Designing a minibinder against a bacterial nucleotidyltransferase family protein

The starting design is a 70-residue minibinder that rests two helices and their connecting loop against its target, a bacterial nucleotidyltransferase family protein.

Starting design: SSELLPGETPEERVERLIRDIAAYIIANREHYKEYTYEQTIEAVLEAGGITDPHDRKIIFDEVLKILRAQ

Target: MPEDLIFSRREIEFLRELARQNVEFMLVGAAAAALQGAPVVTQDVDLWFEDLKDPGIQKALRKSGGIMVPSFGQNPPTFAGDAVKLFDIVLTMHGLESFADEKKNSFCLRLGSACVRVLALDRIIASKEAVRRPKDLLILPVLRDTLKTLGQNKKKRTASRTSRNREE

Predicted structure:
């Protein structure tokens, strides 16, 4: 359900194709936080890639009608094409460990038969606390409140339930 | 840098973008080898944030001429 509120159908198909191609990537940033319950609005979806030279990326782009434009001048690498233009390429998450190390701090979002990795909210918060750009500082209180709510819901789900077996 | 430079006219900006985009595509020809020139120019214009339809058409047509003359 949260993914239907954030992604168009074509964007979901691109993410599924990246996963089908075994590309090492994960959703990060505000969209990843929204998938974990943060009440944030974002126009961009940040994708952290381990290796932008992975041929699976080009295959997924071609299937979606997209093109990767490598960096030129001061411009970072970007995706072009209607299905992919809202995805931002992230190569480094400042304040965090390597991609490989941070994979243990992610979870699988099921998009049909595909698994799309999402960076855990506490790591998103840690990265924003380290970077401290004005936009990061603005969103941090909302993200911290969301993290508290996730912890409270886990406690409710692990609480013992009462089983009434007298009728059996 | 799709922004006007100090002292640059809009026409001079368009001329600079034509040169810069053509040079960029030529330097990155291997990356774009499976795409047409038309597809490549459109992607670079989109990535560069060049949205004015009039400017886009001029830049597209002139870059395409340069690439075909290679």
């Amino acid at each position: 359900m949260p993914e239907d509120l954030i992604f168009s159908r074509r964007e979901i198909e691109f993410l599924r194709e990246l996963a089908r191609q075994n590309v090492e990537f994960m959703l990060v940033g505000a969209a990843a936080a929204a998938l974990q319950g943060a009440p944030v609005v974002t126009q961009d979806v940040d994708l952290w890639f381990e290796d932008l030279k992975d041929p699976g990326i080009q295959k997924a782009l071609r299937k979606s009608g997209g093109i990767m434009v490598p960096s030129f001048g001061q411009n970072p690498p970007t995706f072009a094409g209607d299905a992919v233009k809202l995805f931002d390429i992230v190569l480094t998450m400042h304040g965090l460990e390597s991609f490989a190390d941070e994979k243990k701090n992610s979870f699988c979002l099921r998009l049909g038969s595909a698994c799309v990795r999402v960076l855990a909210l506490d790591r998103i918060i840690a990265s924003k606390e380290a970077v401290r750009r004005p936009k990061d500082l603005l969103i941090l209180p909302v993200l911290r409140d969301t993290l508290k709510t996730l912890g409270q819901n886990k406690k409710k789900r692990t609480a013992s339930r009462t089983s009434r077996n007298r009728e059996e | 840098s799709s922004e006007l430079l100090p002292g640059e006219t809009p026409e001079e900006r368009v001329e600079r973008l034509i040169r810069d985009i053509a040079a960029y595509i030529i330097a990155n020809r291997e990356h774009y080898k499976e795409y047409t020139y038309e597809q490549t120019i459109e992607a670079v214009l989109e990535a560069g944030g060049i949205t004015d339809p009039h400017d886009r058409k001029i830049i597209f047509d002139e870059v395409l001429k340069i690439l075909r003359a290679q």

Target residues are always labelled as such here, and all other residues belong to the binder. In the first helix, Y24 lies against target V69 and F72 and hydrogen bonds to the backbone of target P70. H31 also meets that proline and hydrogen bonds to the backbone of target M68, while Y32 leans on target I67. In the loop, E34 forms a salt bridge and a backbone hydrogen bond with target R62, and Y35 sits against target R62 and I67.

From the second helix, A43 meets target I67, V44 meets target F72 and A47 meets target V69. E46 rests on target A80 and hydrogen bonds to the backbone of target G81. All structures and effects on binding described here are computed, and none has been tested by experiment.

How would you characterise the impact of H31V on the bound state?

Prediction: The bound state is destabilised, and the starting design stays. H31 hydrogen bonds to the backbone of target M68 and lies against target P70, whereas the valine design cannot be placed on the target with confidence. Valine is shorter and its side chain cannot hydrogen bond, so it probably fails to replace this polar anchor.

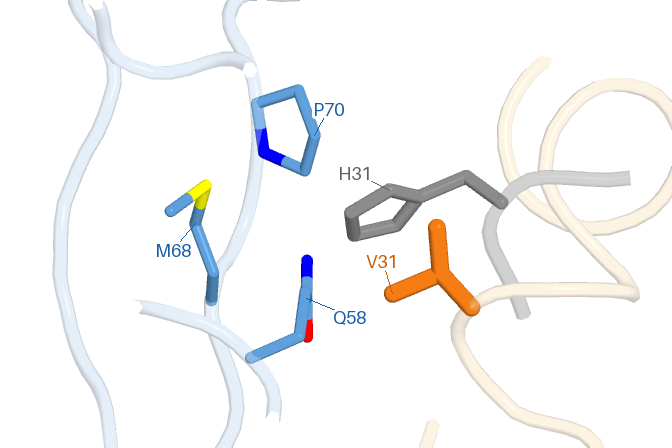
H31V beside target Q58, M68 and P70, with the old side chain in gray, the new one in orange and target residues in blue. Each close-up shows one of several predicted models, with close polar atoms joined by dashes; some don't hold up in repeat predictions, and the text doesn't count them.

After T40V, how well does this binder bind?

Prediction: Probably about as well as before, so T40 stays. Neither threonine nor the similarly shaped valine makes a lasting contact with the target from this spot in the second helix. Elsewhere, H31 gains a hydrogen bond to target Q58 and E46 loses its bond to the backbone of target G81, changes that may offset each other.

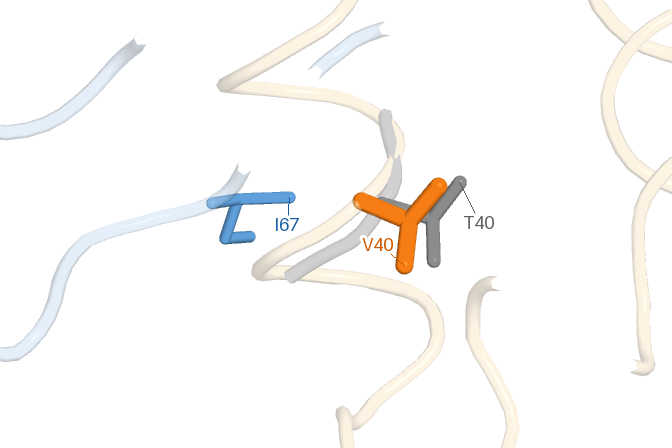
T40V shown with target I67.

How does the V44M design fare against the target compared with the best design so far?

Prediction: It fares worse and is set aside. V44 nestles against target F72, but with methionine no dependable binding arrangement emerges. A long, flexible side chain may fit poorly where the compact valine sits, even though both are hydrophobic.

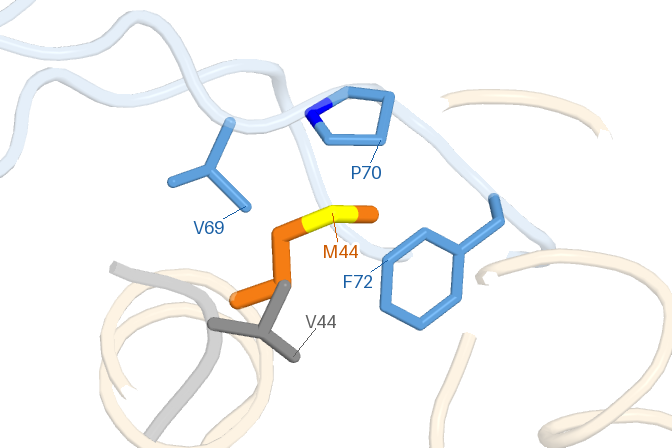
V44M shown with target V69, P70 and F72.

Is it true that Y32F would leave binding to the target unaffected?

Prediction: No, binding is expected to rise greatly, and this becomes the best design so far. Tyrosine lies against target I67, and phenylalanine keeps that contact while also reaching target P70. Elsewhere, H31 gains a hydrogen bond to target Q58, and V44 loosens its hold on target F72. The substitution removes only a hydroxyl, which suggests that a wholly nonpolar ring settles better against this hydrophobic stretch.

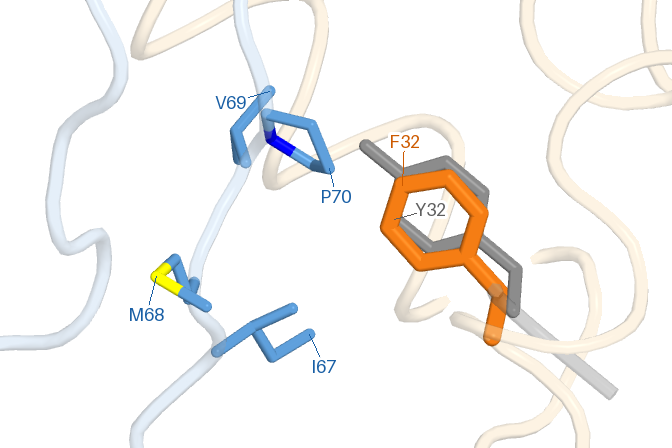
Y32F shown with target I67, M68, V69 and P70.

With Y32F carried forward, would you keep D20E or drop it?

Prediction: Either way, as modelled binding hardly shifts, and D20 stays. Aspartate and glutamate both merely graze target F72 from the first helix. Lengthening the side chain while keeping its negative charge adds no real contact.

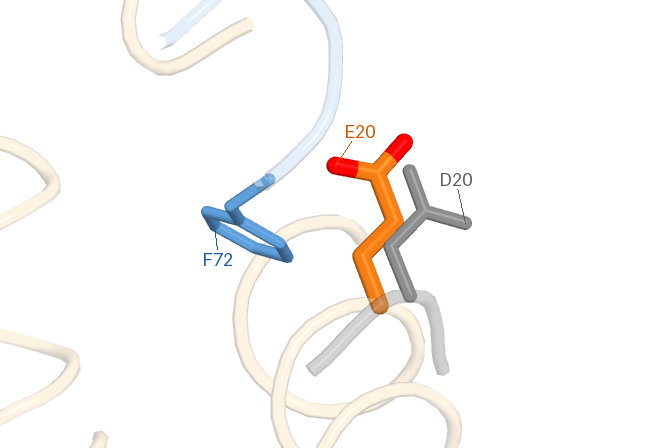
D20E shown with target F72.

How would V44M change the interaction with the target now that F32 is present?

Prediction: It would weaken it, so V44 stays. In this design valine only brushes target V69 and F72, and methionine retains just the faint contact with target V69. F32 also loses its contact with target P70, so the longer side chain may disturb the fit beyond its own position.

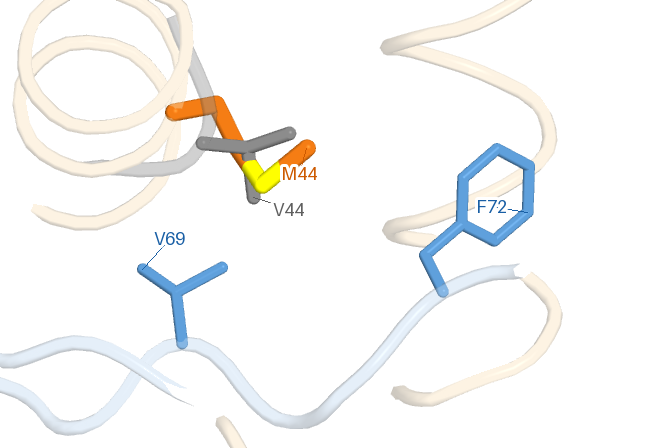
V44M shown with target V69 and F72.

What impact does E34A have on the bound state?

Prediction: The bound state is about as stable as before, and E34 is retained. In the best design so far, the glutamate rests against target R62, which alanine can scarcely reach. Losing both length and charge costs little, which suggests that this side chain contributes less than its place beside an arginine would imply.

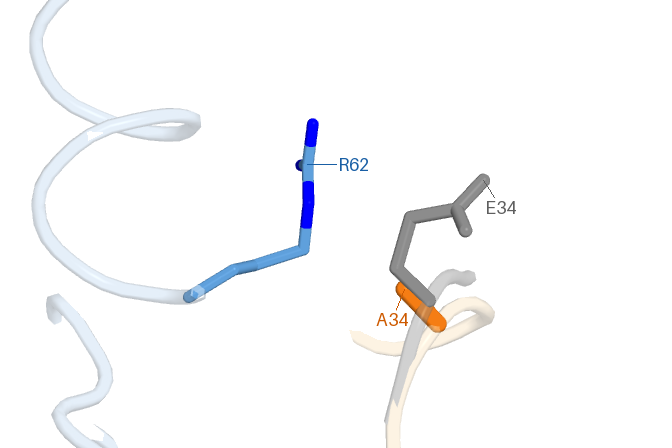
E34A shown with target R62.

After D20S, how well does the binder hold its target?

Prediction: Probably about as well as before, and the substitution is not carried forward. Serine, like aspartate, only skims target F72. Elsewhere, hydrogen bonds from H31 to target Q58 and from Y35 to the backbone of target G66 disappear, as does the contact of E34 with target R62. The contacts do not explain why these losses cost so little.

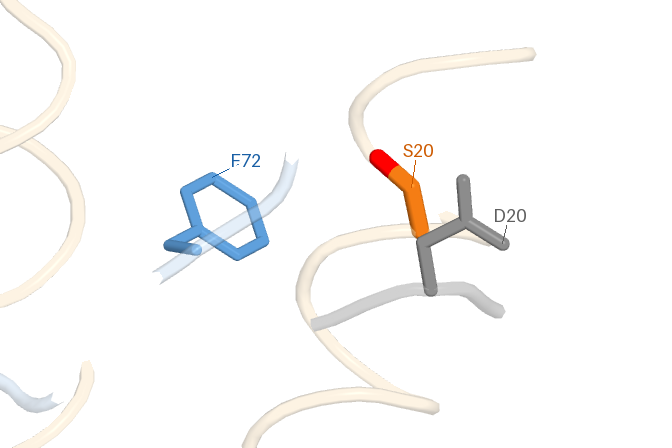
D20S shown with target F72.

Could you briefly describe how D20L fares compared with the best design so far?

Prediction: It fares worse, so D20 stays. Leucine could in principle pair with the ring of target F72, but it makes no lasting target contact, and even the glancing touch of aspartate is gone. Since glutamate and serine are tolerated, this position may be exposed to water and better suited to a polar side chain.

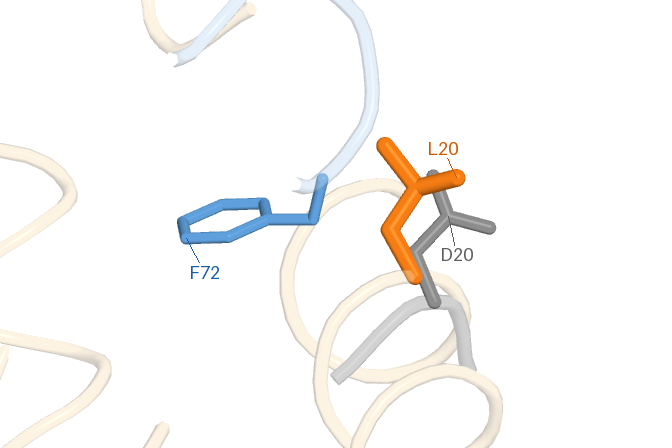
D20L shown with target F72.

Is it true that T40V would leave binding unaffected in the design carrying F32?

Prediction: No, computed binding rises, making Y32F+T40V the best design so far. Threonine and valine each touch target I67 only lightly, but V44 regains its close contact with target F72. Swapping a hydroxyl for a methyl group may help the second helix settle against the nonpolar surface. The same substitution makes little difference in the starting design, so its value appears to depend on F32.

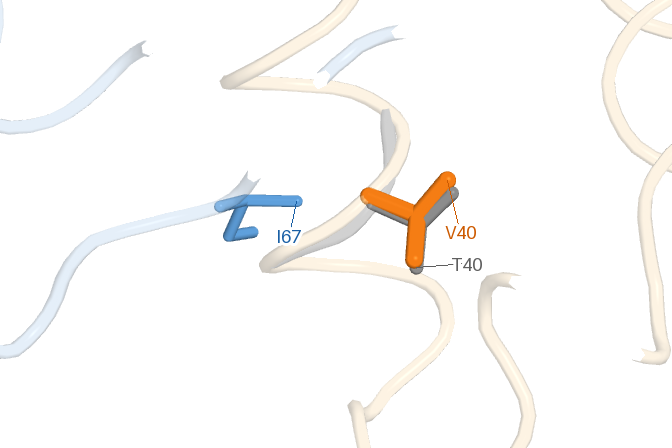
T40V in the design carrying F32, shown with target I67.

Would you keep V44A on top of Y32F+T40V or drop it?

Prediction: Drop it, because modelled binding suffers badly. Valine lies against target F72, while alanine has no consistent contact with the target, and E34 also slips from target R62. Alanine is probably too short to fill the space. Taken with the methionine designs, this points to a position that needs a side chain of about valine's size.

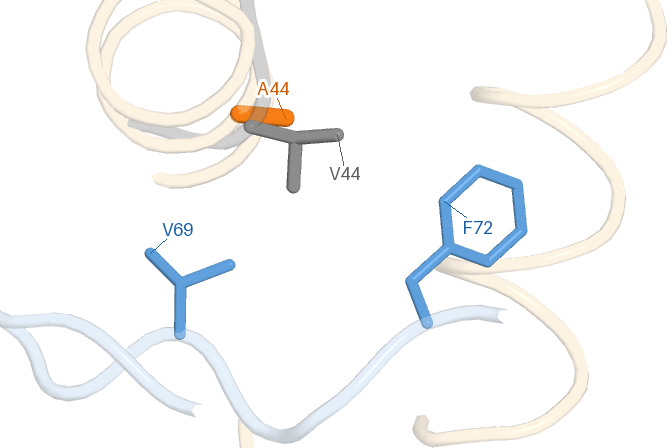
V44A shown with target V69 and F72.

How would A43L change the interaction with the target?

Prediction: It would weaken it greatly, and A43 stays. The alanine methyl sits directly against target I67, and with leucine the binder finds no convincing position on the target. The second helix probably passes too close to the target here to leave room for a larger side chain.

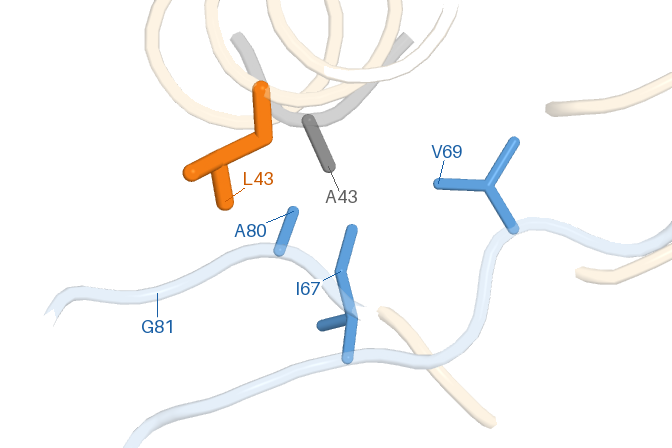
A43L shown with target I67, V69, A80 and G81.

How would you characterise the effect of F32A on the bound state?

Prediction: The bound state is strongly destabilised, so F32 stays. Its ring spans target I67 and P70, and the alanine design yields no reliable model of the complex. Although the position does better without the tyrosine hydroxyl, it seems to need the broad nonpolar surface of the ring.

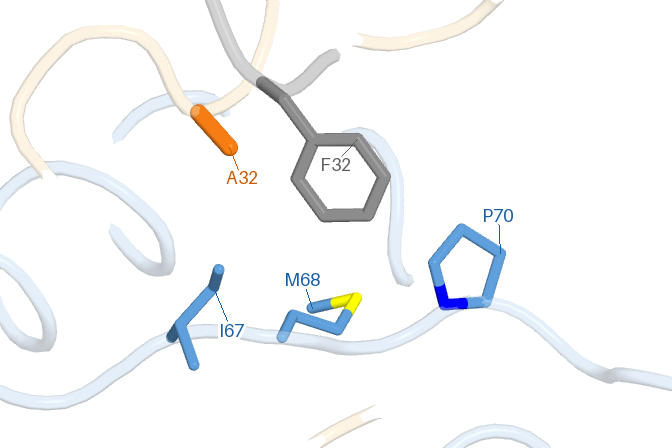
F32A shown with target I67, M68 and P70.

After Y35K, how well does this binder bind?

Prediction: Probably far less well than before, and Y35 stays. Tyrosine lies against target R62 and I67 and hydrogen bonds to the backbone of target G66, while lysine keeps only the contact with target I67. H31 also loses its hydrogen bond to target Q58 and its packing against target M68, and E34 no longer rests on target R62. Lysine lacks a flat ring to lay against the arginine, and its positive charge may add repulsion.

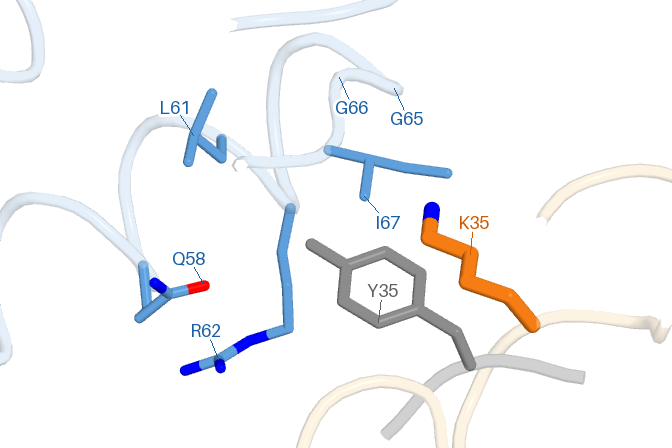
Y35K shown with target Q58, L61, R62, G65, G66 and I67.

In short, how does the Q39I design fare next to the best design so far?

Prediction: It fares about equally, so Q39 stays. Glutamine and isoleucine both make only marginal contact with target I67. A more hydrophobic side chain seems to offer little here when it forms no closer contact.

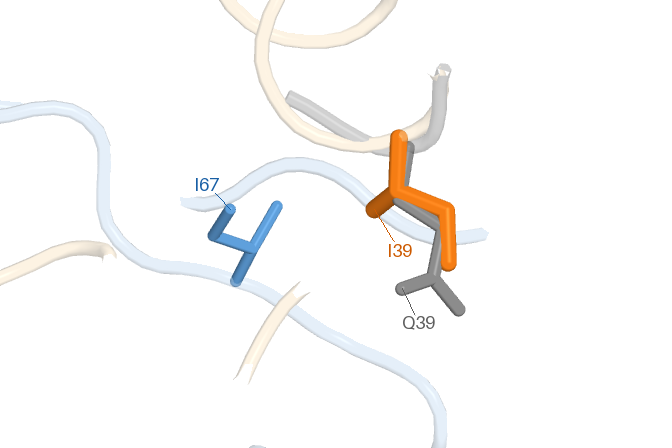
Q39I shown with target I67.

Is it true that Y24F would make no difference to binding?

Prediction: No, binding is expected to rise, and Y24F joins Y32F+T40V in the best design so far. Both rings lie against target V69, P70 and F72, but phenylalanine gives up the hydrogen bond to the backbone of target P70. The contacts alone do not account for the gain. One possibility is that this bond does not repay the cost of taking a hydroxyl out of water and into nonpolar surroundings.

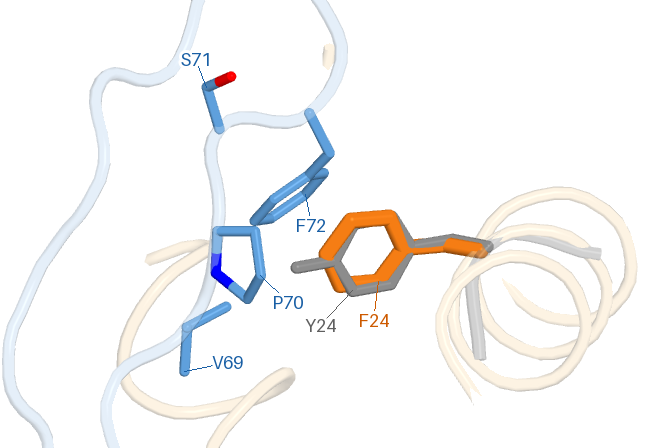
Y24F shown with target V69, P70, S71 and F72.

Would you keep the Y35L design or drop it?

Prediction: Drop it, since computed binding falls sharply. Leucine still meets target I67, but it loses tyrosine's contact with target R62 and the hydrogen bond to the backbone of target G66. H31 loses its bond to target Q58 and its packing against target M68, and F32 parts from target I67. Because uncharged leucine also does badly, the missing ring and hydroxyl are a likelier shared cause than charge, though these designs do not separate the two groups' roles.

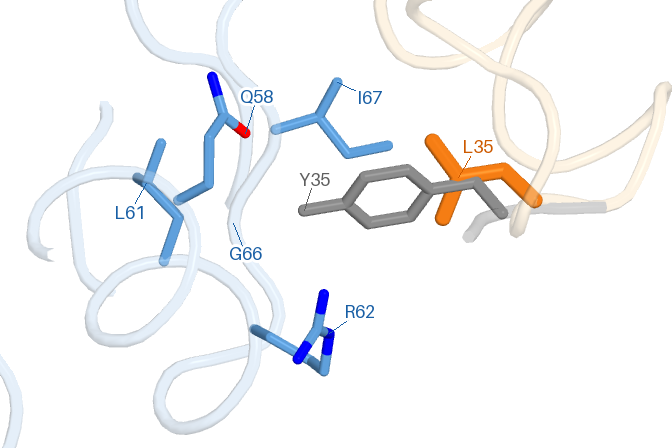
Y35L shown with target Q58, L61, R62, G66 and I67.

The best design overall is Y24F+Y32F+T40V. It is predicted to bind far better than the starting design, and its interface is modelled with confidence.

Final design: SSELLPGETPEERVERLIRDIAAFIIANREHFKEYTYEQVIEAVLEAGGITDPHDRKIIFDEVLKILRAQ

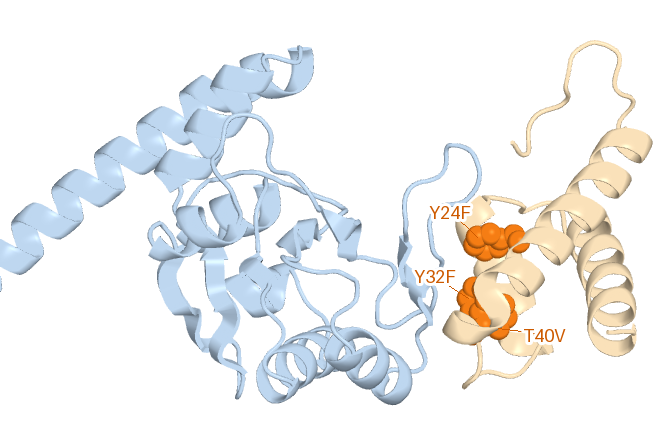
The whole final complex, with the target in pale blue, the binder in pale orange and the side chains of Y24F+Y32F+T40V as orange spheres.

Against this target, the predictions favor a binder that covers the nonpolar patch of target I67, V69, P70 and F72 with closely fitting hydrophobic side chains. Phenylalanine is preferred to tyrosine at binder positions 24 and 32, with the larger gain at 32. Along the second helix, size seems to matter most: a small alanine at 43 against target I67, and a compact valine at 44 against target F72. Valine at 40 helps once F32 is present. E46 and A47 also touch the target, but no alternatives to them are tested.

Beside that patch, the predictions favor rings that can both pack and hydrogen bond, with H31 bonding to target Q58 and the backbone of target M68, and Y35 lying against target R62 while bonding to the backbone of target G66. Positions 34 and 39 tolerate the substitutions tried, and position 20 accepts the polar ones. The changes to avoid are shrinking F32 or V44 to alanine, enlarging A43 or V44, replacing the ring of H31 or Y35 with a non-aromatic side chain, and placing leucine at 20.